Target, a HEAT repeat domain-containing protein from Paenibacillus, possibly one domain of it: MDSQPGSSVTYTEQHMELVRQGLRAIREYWQGANTVEKRSLLFCLDRYLDPYFGYELSFKEELIQLLERELFGCNVQIVKEDILQLLSEYASDRLDYLAEHLMDMDPELLPDAIYALGLTFNAAYLPIVTRFEQHEQPVVRAAATQALIELGRKQE
Starting binder, a minibinder of 64 residues: MNREEGIRVYAEIKARFGEYAERMKELIARSGGEERERLKAILDEAWIRYKHTLSDIYHNYRRR

HEAT repeats are pairs of helices that stack side by side, and the binder lies across several of the target's helices and the loops beside them. The site has two characters. One part is aromatic, with Phe43, Tyr52 and Phe53 of the target close together. The other is rich in acid: Asp46, Asp50, Glu81, Asp82, Glu89 and Asp112. The target's loop residues Ser7 and Val9 lie at one edge.

The starting binder uses two helices. From its first helix, Arg3 and Lys14 form salt bridges with target Asp112 and Glu89, Tyr10 hydrogen-bonds to Gln85 and Glu89, and Ala21 and Lys25 pack on Tyr52. From its second, Trp47, Lys51, His52, Tyr58, His59 and Arg62 supply most of the remaining contacts. All the structures are computed models, and each change in binding is read from how favourably a structure predictor rates the variant's interface; nothing here is measured. The starting design is the first current lead.

The first mutant carries W47Y, in the binder's second helix. Trp47 packs on target residues Phe43, Asp46, Arg47, Asp50 and Phe53, and hydrogen-bonds to Asp50. With tyrosine, the modelled interaction gets weaker, and the lead stands. The model gives no reliable placement for Tyr47, so its contacts cannot be read. A plausible reason is size: tyrosine has a smaller aromatic surface to spread over so many neighbours.

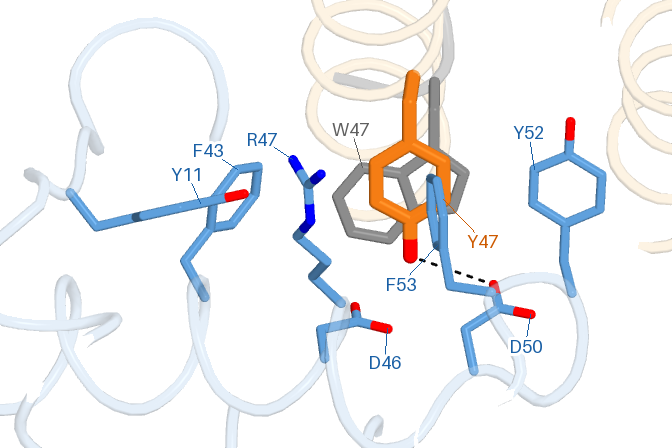
Close-up of W47Y, with the old side chain in gray, the new one in orange and target residues, including Phe43, Asp50 and Phe53, in blue. In every panel, a dashed line is a polar contact in that particular model; the description keeps to bonds found in a majority of the models.

The next mutant combines A29E/H52N/S55A. Ala29 has no steady contact with the target. His52 packs on Ser7 and Phe43 and hydrogen-bonds to the backbone of Val9, while Ser55 only grazes Arg39, Asp82 and Gln85. The modelled interaction gets much weaker, so none of the three is kept. The predicted pose is too uncertain to show what replaces the old contacts. Asparagine lacks histidine's aromatic ring, which may contribute, but the three effects cannot be separated.

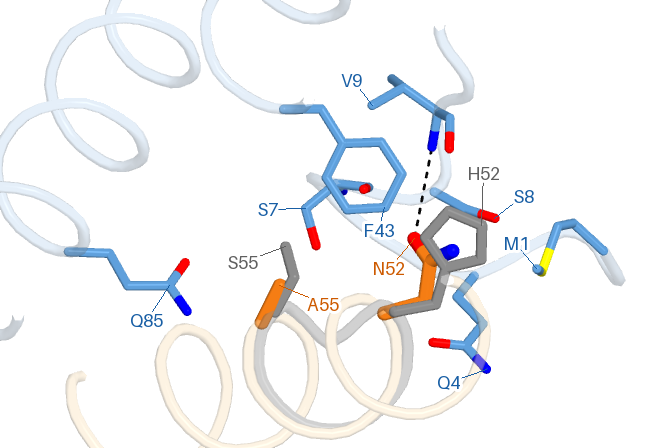
Close-up of H52N and S55A, with target residues including Ser7, Val9, Phe43 and Gln85.

R3G/Y10W/H59Y changes both helices. Arg3 makes a salt bridge with target Asp112 and packs on Tyr115 and Val139; Tyr10 hydrogen-bonds to Gln85 and Glu89; His59 packs on Ile78, Glu81 and Asp82 and hydrogen-bonds to both acids. Together the replacements make the modelled interaction weaker, and the current lead is unchanged. No new contact can be assigned with confidence. Glycine has no side chain with which to keep the Asp112 salt bridge, a likely cost, though the shares of the other two remain unknown.

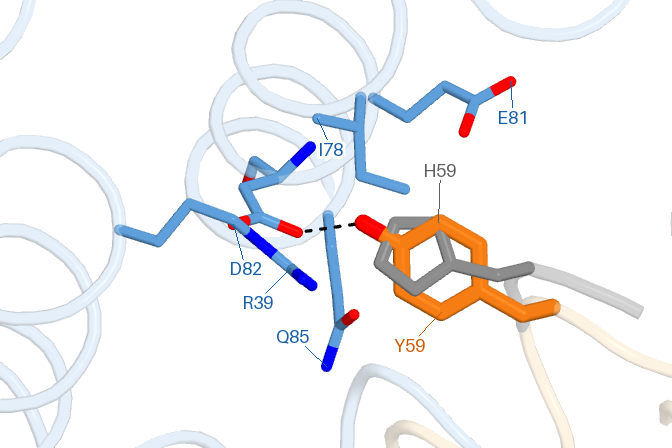
Close-up of H59Y, with target residues Arg39, Ile78, Glu81, Asp82 and Gln85.

R62L tests a position near the end of the second helix, where Arg62 packs on target Asp112 and forms a salt bridge with it. The modelled interaction is weaker with leucine, and arginine stays. Leu62 has no dependable modelled position. The simplest inference is that an uncharged side chain cannot replace the attraction between arginine and the acid.

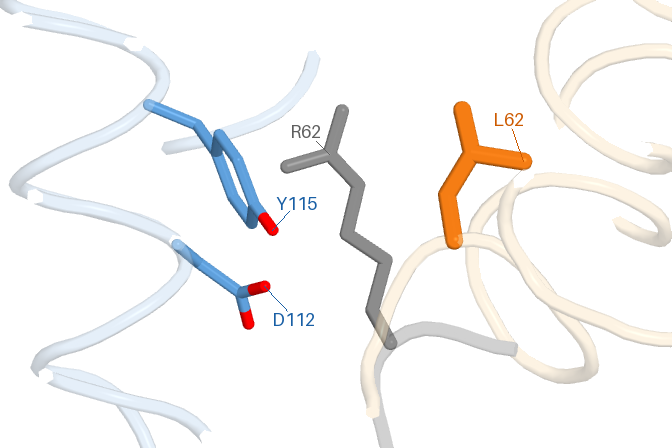
Close-up of R62L, with target residues Asp112 and Tyr115.

R62M places another uncharged side chain at the same position, again in exchange for the Asp112 salt bridge. This time the modelled interaction is essentially unchanged, and the lead keeps Arg62. Met62 packs on target Tyr115 instead, while His52 loses its packing on Ser7. The new nonpolar contact may offset the lost charge, so losing the salt bridge is not necessarily costly by itself.

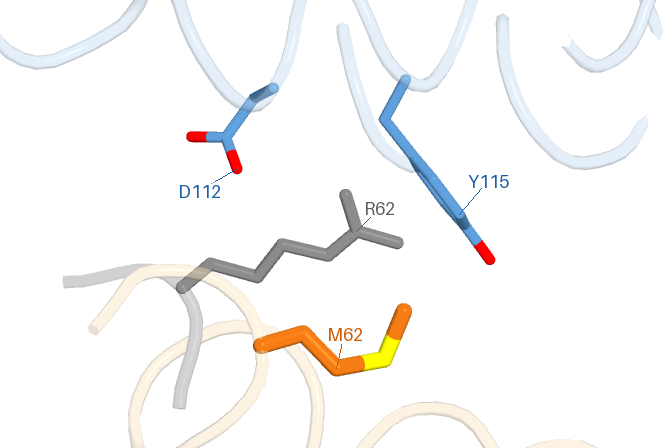
Close-up of R62M, with target residues Asp112 and Tyr115.

In K51M, the replaced Lys51 sits mid-interface on the second helix. It packs on target Phe43 and Asp46, forms salt bridges with Asp46 and Asp50, and hydrogen-bonds to Tyr90. The modelled interaction becomes much weaker, and lysine is retained. The binder's placement is no longer confident. Methionine is also a long side chain, but it has no charge to offer two acids, which probably explains much of the loss.

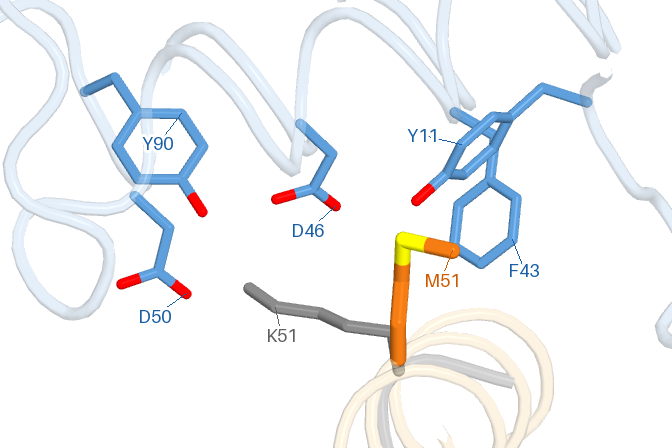
Close-up of K51M, the variant laid onto the earlier design's pose, with target residues including Phe43, Asp46, Asp50 and Tyr90.

R63T concerns a residue in the loop after the second helix. Arg63 has no steady contact with the target. The modelled interaction gets much stronger, and Thr63 enters the current lead. Yet Thr63 makes no steady contact either, so the contacts at this position do not explain the gain.

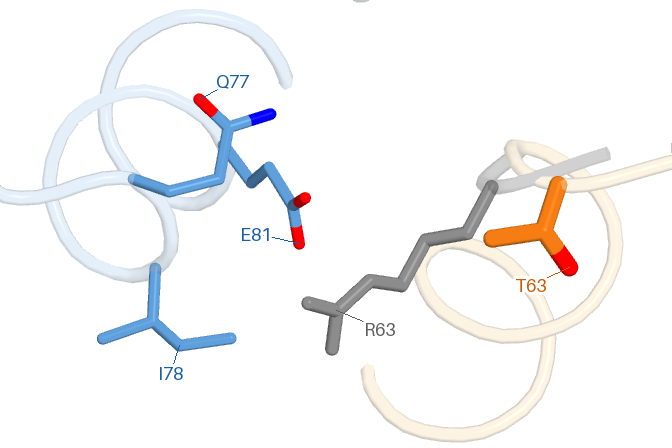
Close-up of R63T, with target residues Gln77, Ile78 and Glu81.

R3V/Y10F/A21V returns to the first helix. In the current lead, Arg3 has its salt bridge with target Asp112, Tyr10 packs on Glu89 and hydrogen-bonds to it and to Gln85, and Ala21 packs on Tyr52. The modelled interaction gets much weaker, and all three replacements are dropped. No confident contacts remain to compare. Valine removes a charge and phenylalanine a hydroxyl group, so lost polar contacts are a reasonable suspicion, but the mutant does not show which replacement matters most.

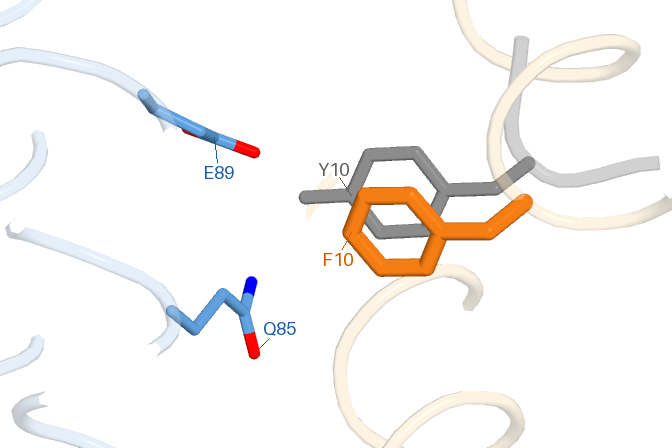
Close-up of Y10F, with target residues Gln85 and Glu89.

R62I revisits Arg62, which in the current lead forms salt bridges with target Glu81 and Asp112, packs on both, and hydrogen-bonds to the backbone of Glu108. Isoleucine leaves the modelled interaction weaker, and Arg62 stays. Ile62 keeps only a marginal contact with Asp112. It probably suffers from having neither a charge for the acids nor a substantial new nonpolar contact.

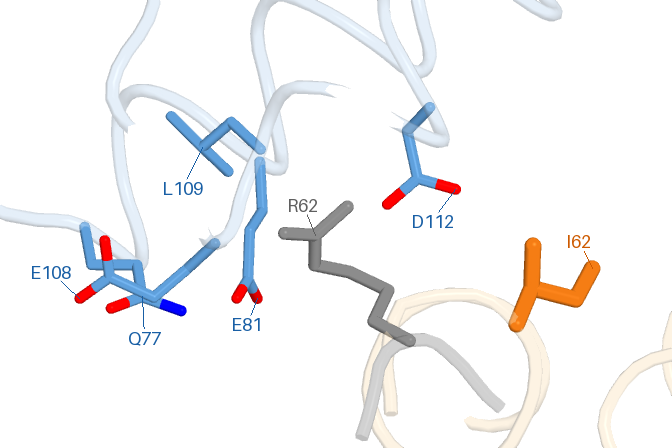
Close-up of R62I, with target residues including Glu81, Glu108, Leu109 and Asp112.

The mutant Y58R/R62I/T63R repeats the isoleucine replacement, restores the original Arg63, and changes Tyr58, which packs on target Glu81 and Gln85. Its modelled interaction is much weaker than the lead's, and nothing is carried forward. The pose is not confident. Two of the replacements have known directions: R62I alone weakens the lead, and T63R undoes a large gain. The loss therefore says little about Arg58 itself.

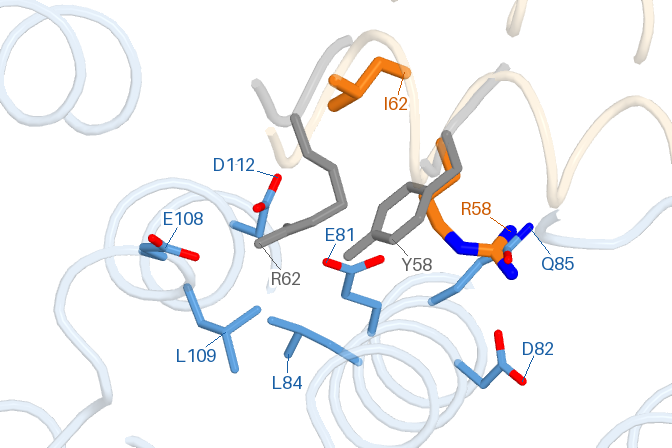
Close-up of Y58R and R62I, the variant laid onto the earlier design's pose, with target residues including Glu81, Gln85 and Asp112.

D44L replaces an acidic residue of the second helix. Asp44 forms a salt bridge with target Arg47 in the starting model, but in the current lead it makes only slight contact with Arg47 and Phe53. The modelled interaction gets stronger, and Leu44 joins the lead. Leu44 packs on both target residues. Elsewhere, Arg3 and Tyr58 gain hydrogen bonds to the backbones of Pro111 and Gln85, and His52 packs on Ser8, while Lys25 loses its packing on Tyr52 and Asp56 a hydrogen bond to the backbone of Ser7. Leucine's nonpolar surface probably suits Phe53 better than a charged group does.

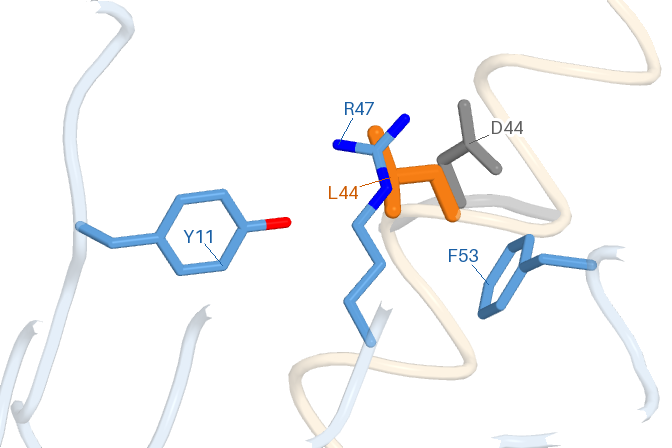
Close-up of D44L, with target residues Tyr11, Arg47 and Phe53.

G18A adds a single methyl group to the first helix, where Gly18 lies in slight contact with target Tyr52. The modelled interaction gets weaker, so glycine remains. Ala18 does pack on Tyr52, but His52 loses its packing on Ser8, and Tyr58 loses hydrogen bonds to Asp112 and to the backbone of Gln85. Perhaps the extra bulk shifts the binder slightly, so that a local contact is paid for elsewhere.

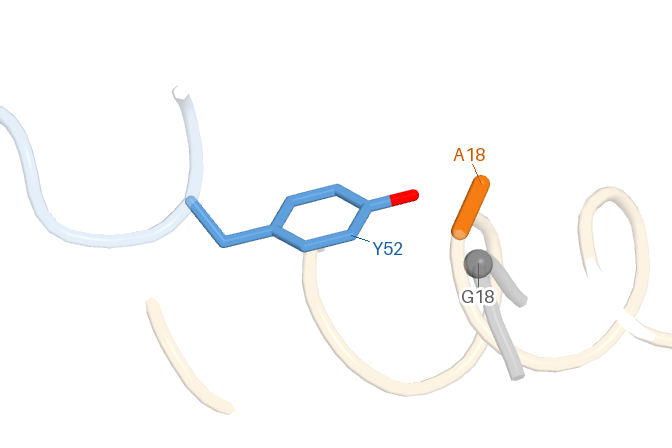
Close-up of G18A, with target residue Tyr52.

L43F/Y58W/R64K combines three replacements. In the current lead, Leu43 and Arg64 have no steady contact with the target; Tyr58 packs on Glu81, Gln85 and Asp112, and hydrogen-bonds to Asp112 and the backbone of Gln85. The modelled interaction gets stronger, and all three enter the lead. Phe43 packs on target Tyr52 and Phe53. Trp58 packs on Glu81, Leu84, Gln85 and Asp112 and hydrogen-bonds to the backbone of Glu81. Lys64 touches nothing steadily. Larger aromatic surfaces may well help, but the gain belongs to the set.

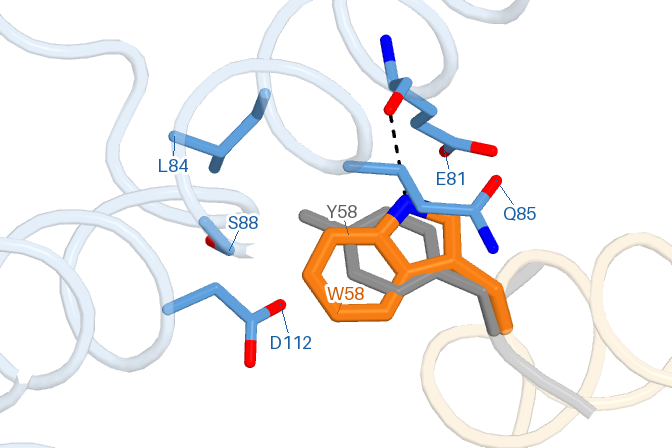
Close-up of Y58W, with target residues including Glu81, Leu84, Gln85 and Asp112.

K51L/S55G/Y61H removes Lys51, with its salt bridges to target Asp46 and Asp50, along with Ser55, which makes slight contacts, and Tyr61, which hydrogen-bonds to Asp112. The modelled interaction becomes much weaker, and the lead is kept. The binder adopts a different pose, in which Leu51 packs on Glu89 and Leu119, Gly55 has no steady contact, and His61 meets Tyr52. Loss of the lysine charge is a likely contributor, in line with K51M, although the other two replacements may add to it.

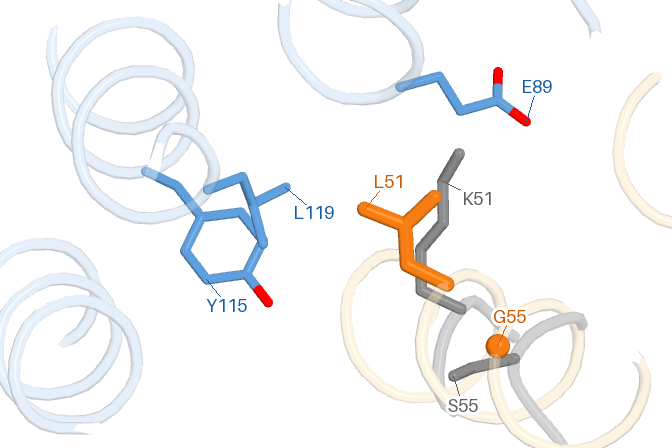
Close-up of K51L and S55G, the old binder laid onto the variant's pose, with target residues Glu89, Tyr115 and Leu119.

E22K reverses a charge on the first helix at a residue without steady target contact. The modelled interaction is practically the same, and Glu22 is retained. Lys22 also contacts nothing steadily. Small shifts occur elsewhere: Arg62 regains packing on target Asp112, while His52 loses its contacts with Gly6 and His59 its packing on Pro5. A side chain away from the interface would be expected to matter little.

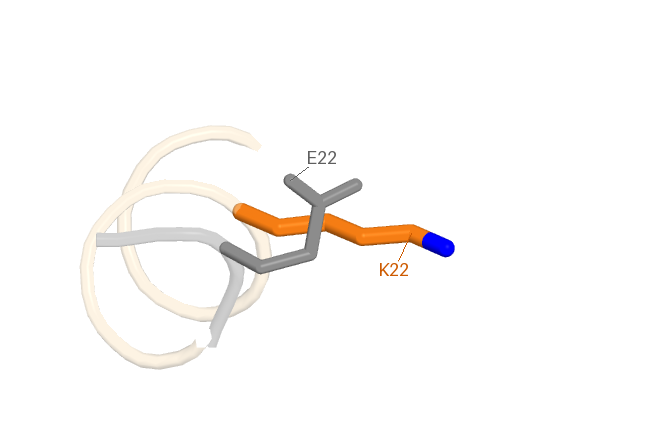
Close-up of E22K, where no target residue is close enough to be drawn.

K25L also falls on the first helix. Lys25 packs on target Tyr52 in the starting model but has no steady contact in the current lead. The modelled interaction gets stronger, and Leu25 is carried forward. Leu25 packs on Tyr52, and a nonpolar side chain is probably a better partner for that aromatic ring than a charged one.

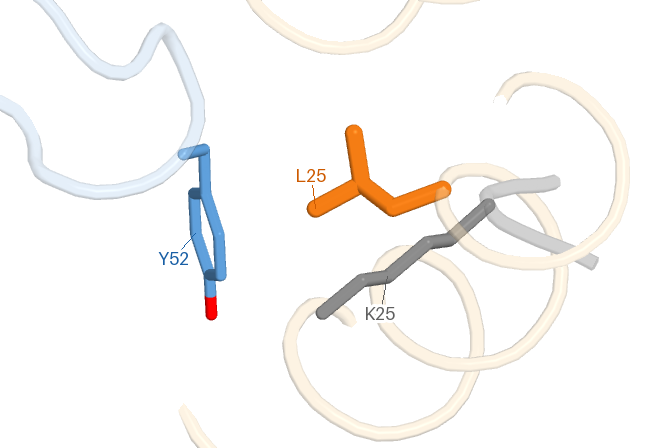
Close-up of K25L, with target residue Tyr52.

W58I replaces the tryptophan that packs on target Glu81, Leu84, Gln85 and Asp112 and hydrogen-bonds to the backbone of Glu81. The modelled interaction gets much weaker, and Trp58 stays. No confident pose is left from which to read new contacts. Isoleucine has neither the aromatic surface nor the hydrogen-bonding group of tryptophan, which likely accounts for the loss.

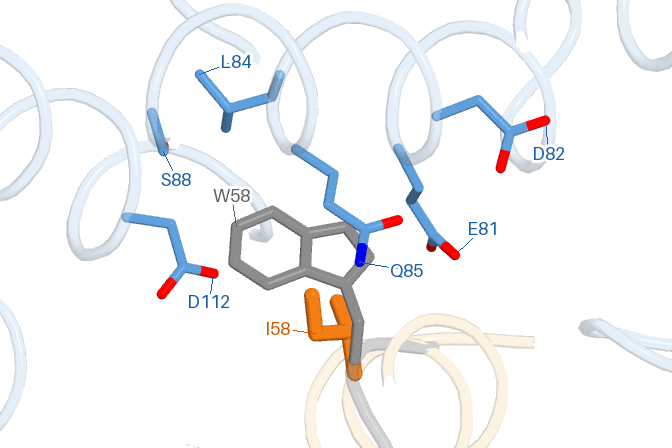
Close-up of W58I, the variant laid onto the earlier design's pose, with target residues including Glu81, Leu84, Gln85 and Asp112.

The best design overall is therefore the starting binder with K25L/L43F/D44L/Y58W/R63T/R64K, and its modelled interaction is much stronger than that of the start.

Final binder: MNREEGIRVYAEIKARFGEYAERMLELIARSGGEERERLKAIFLEAWIRYKHTLSDIWHNYRTK

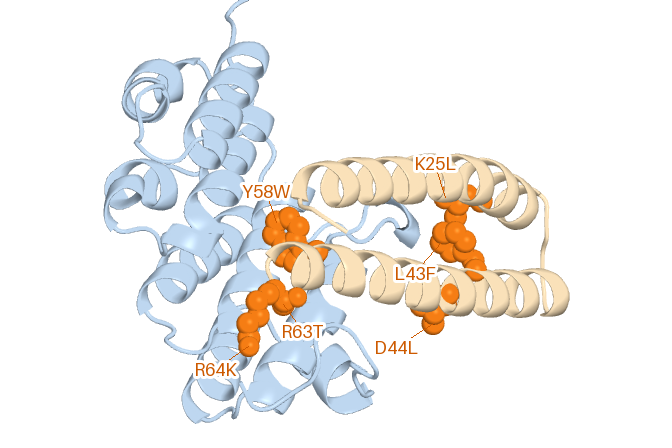
The whole final complex, with the target in pale blue, the binder in pale orange and the side chains that differ from the start as orange spheres.

The predictions favor a binder that answers each part of this target in kind. Around target Tyr52 and Phe53, they favor nonpolar side chains: leucine at binder positions 25 and 44, each supported by a single replacement, and probably phenylalanine at 43, which is tested only in company. Trp47 spans the aromatic residues and nearby acids, and even tyrosine is a poorer substitute.

Facing Asp46 and Asp50, position 51 needs its lysine; methionine alone is very costly, and leucine fares no better within a set. At 58, a large aromatic that can also hydrogen-bond looks best, since isoleucine is very costly, though tryptophan's advantage over tyrosine is not isolated. At 62, arginine suits Glu81 and Asp112. Leucine and isoleucine are worse there, while methionine matches arginine in the starting design.

Arg3, Tyr10, His52 and His59 make polar contacts worth preserving, but the evidence is weaker because they change only in groups. What to avoid is uncharged side chains opposite the paired acids, small replacements for the large aromatics, and added bulk at Gly18, even where it brings a new contact. Threonine at 63 is strongly favored over arginine for reasons the contacts do not reveal, a reminder that counting contacts does not capture everything the predictions respond to.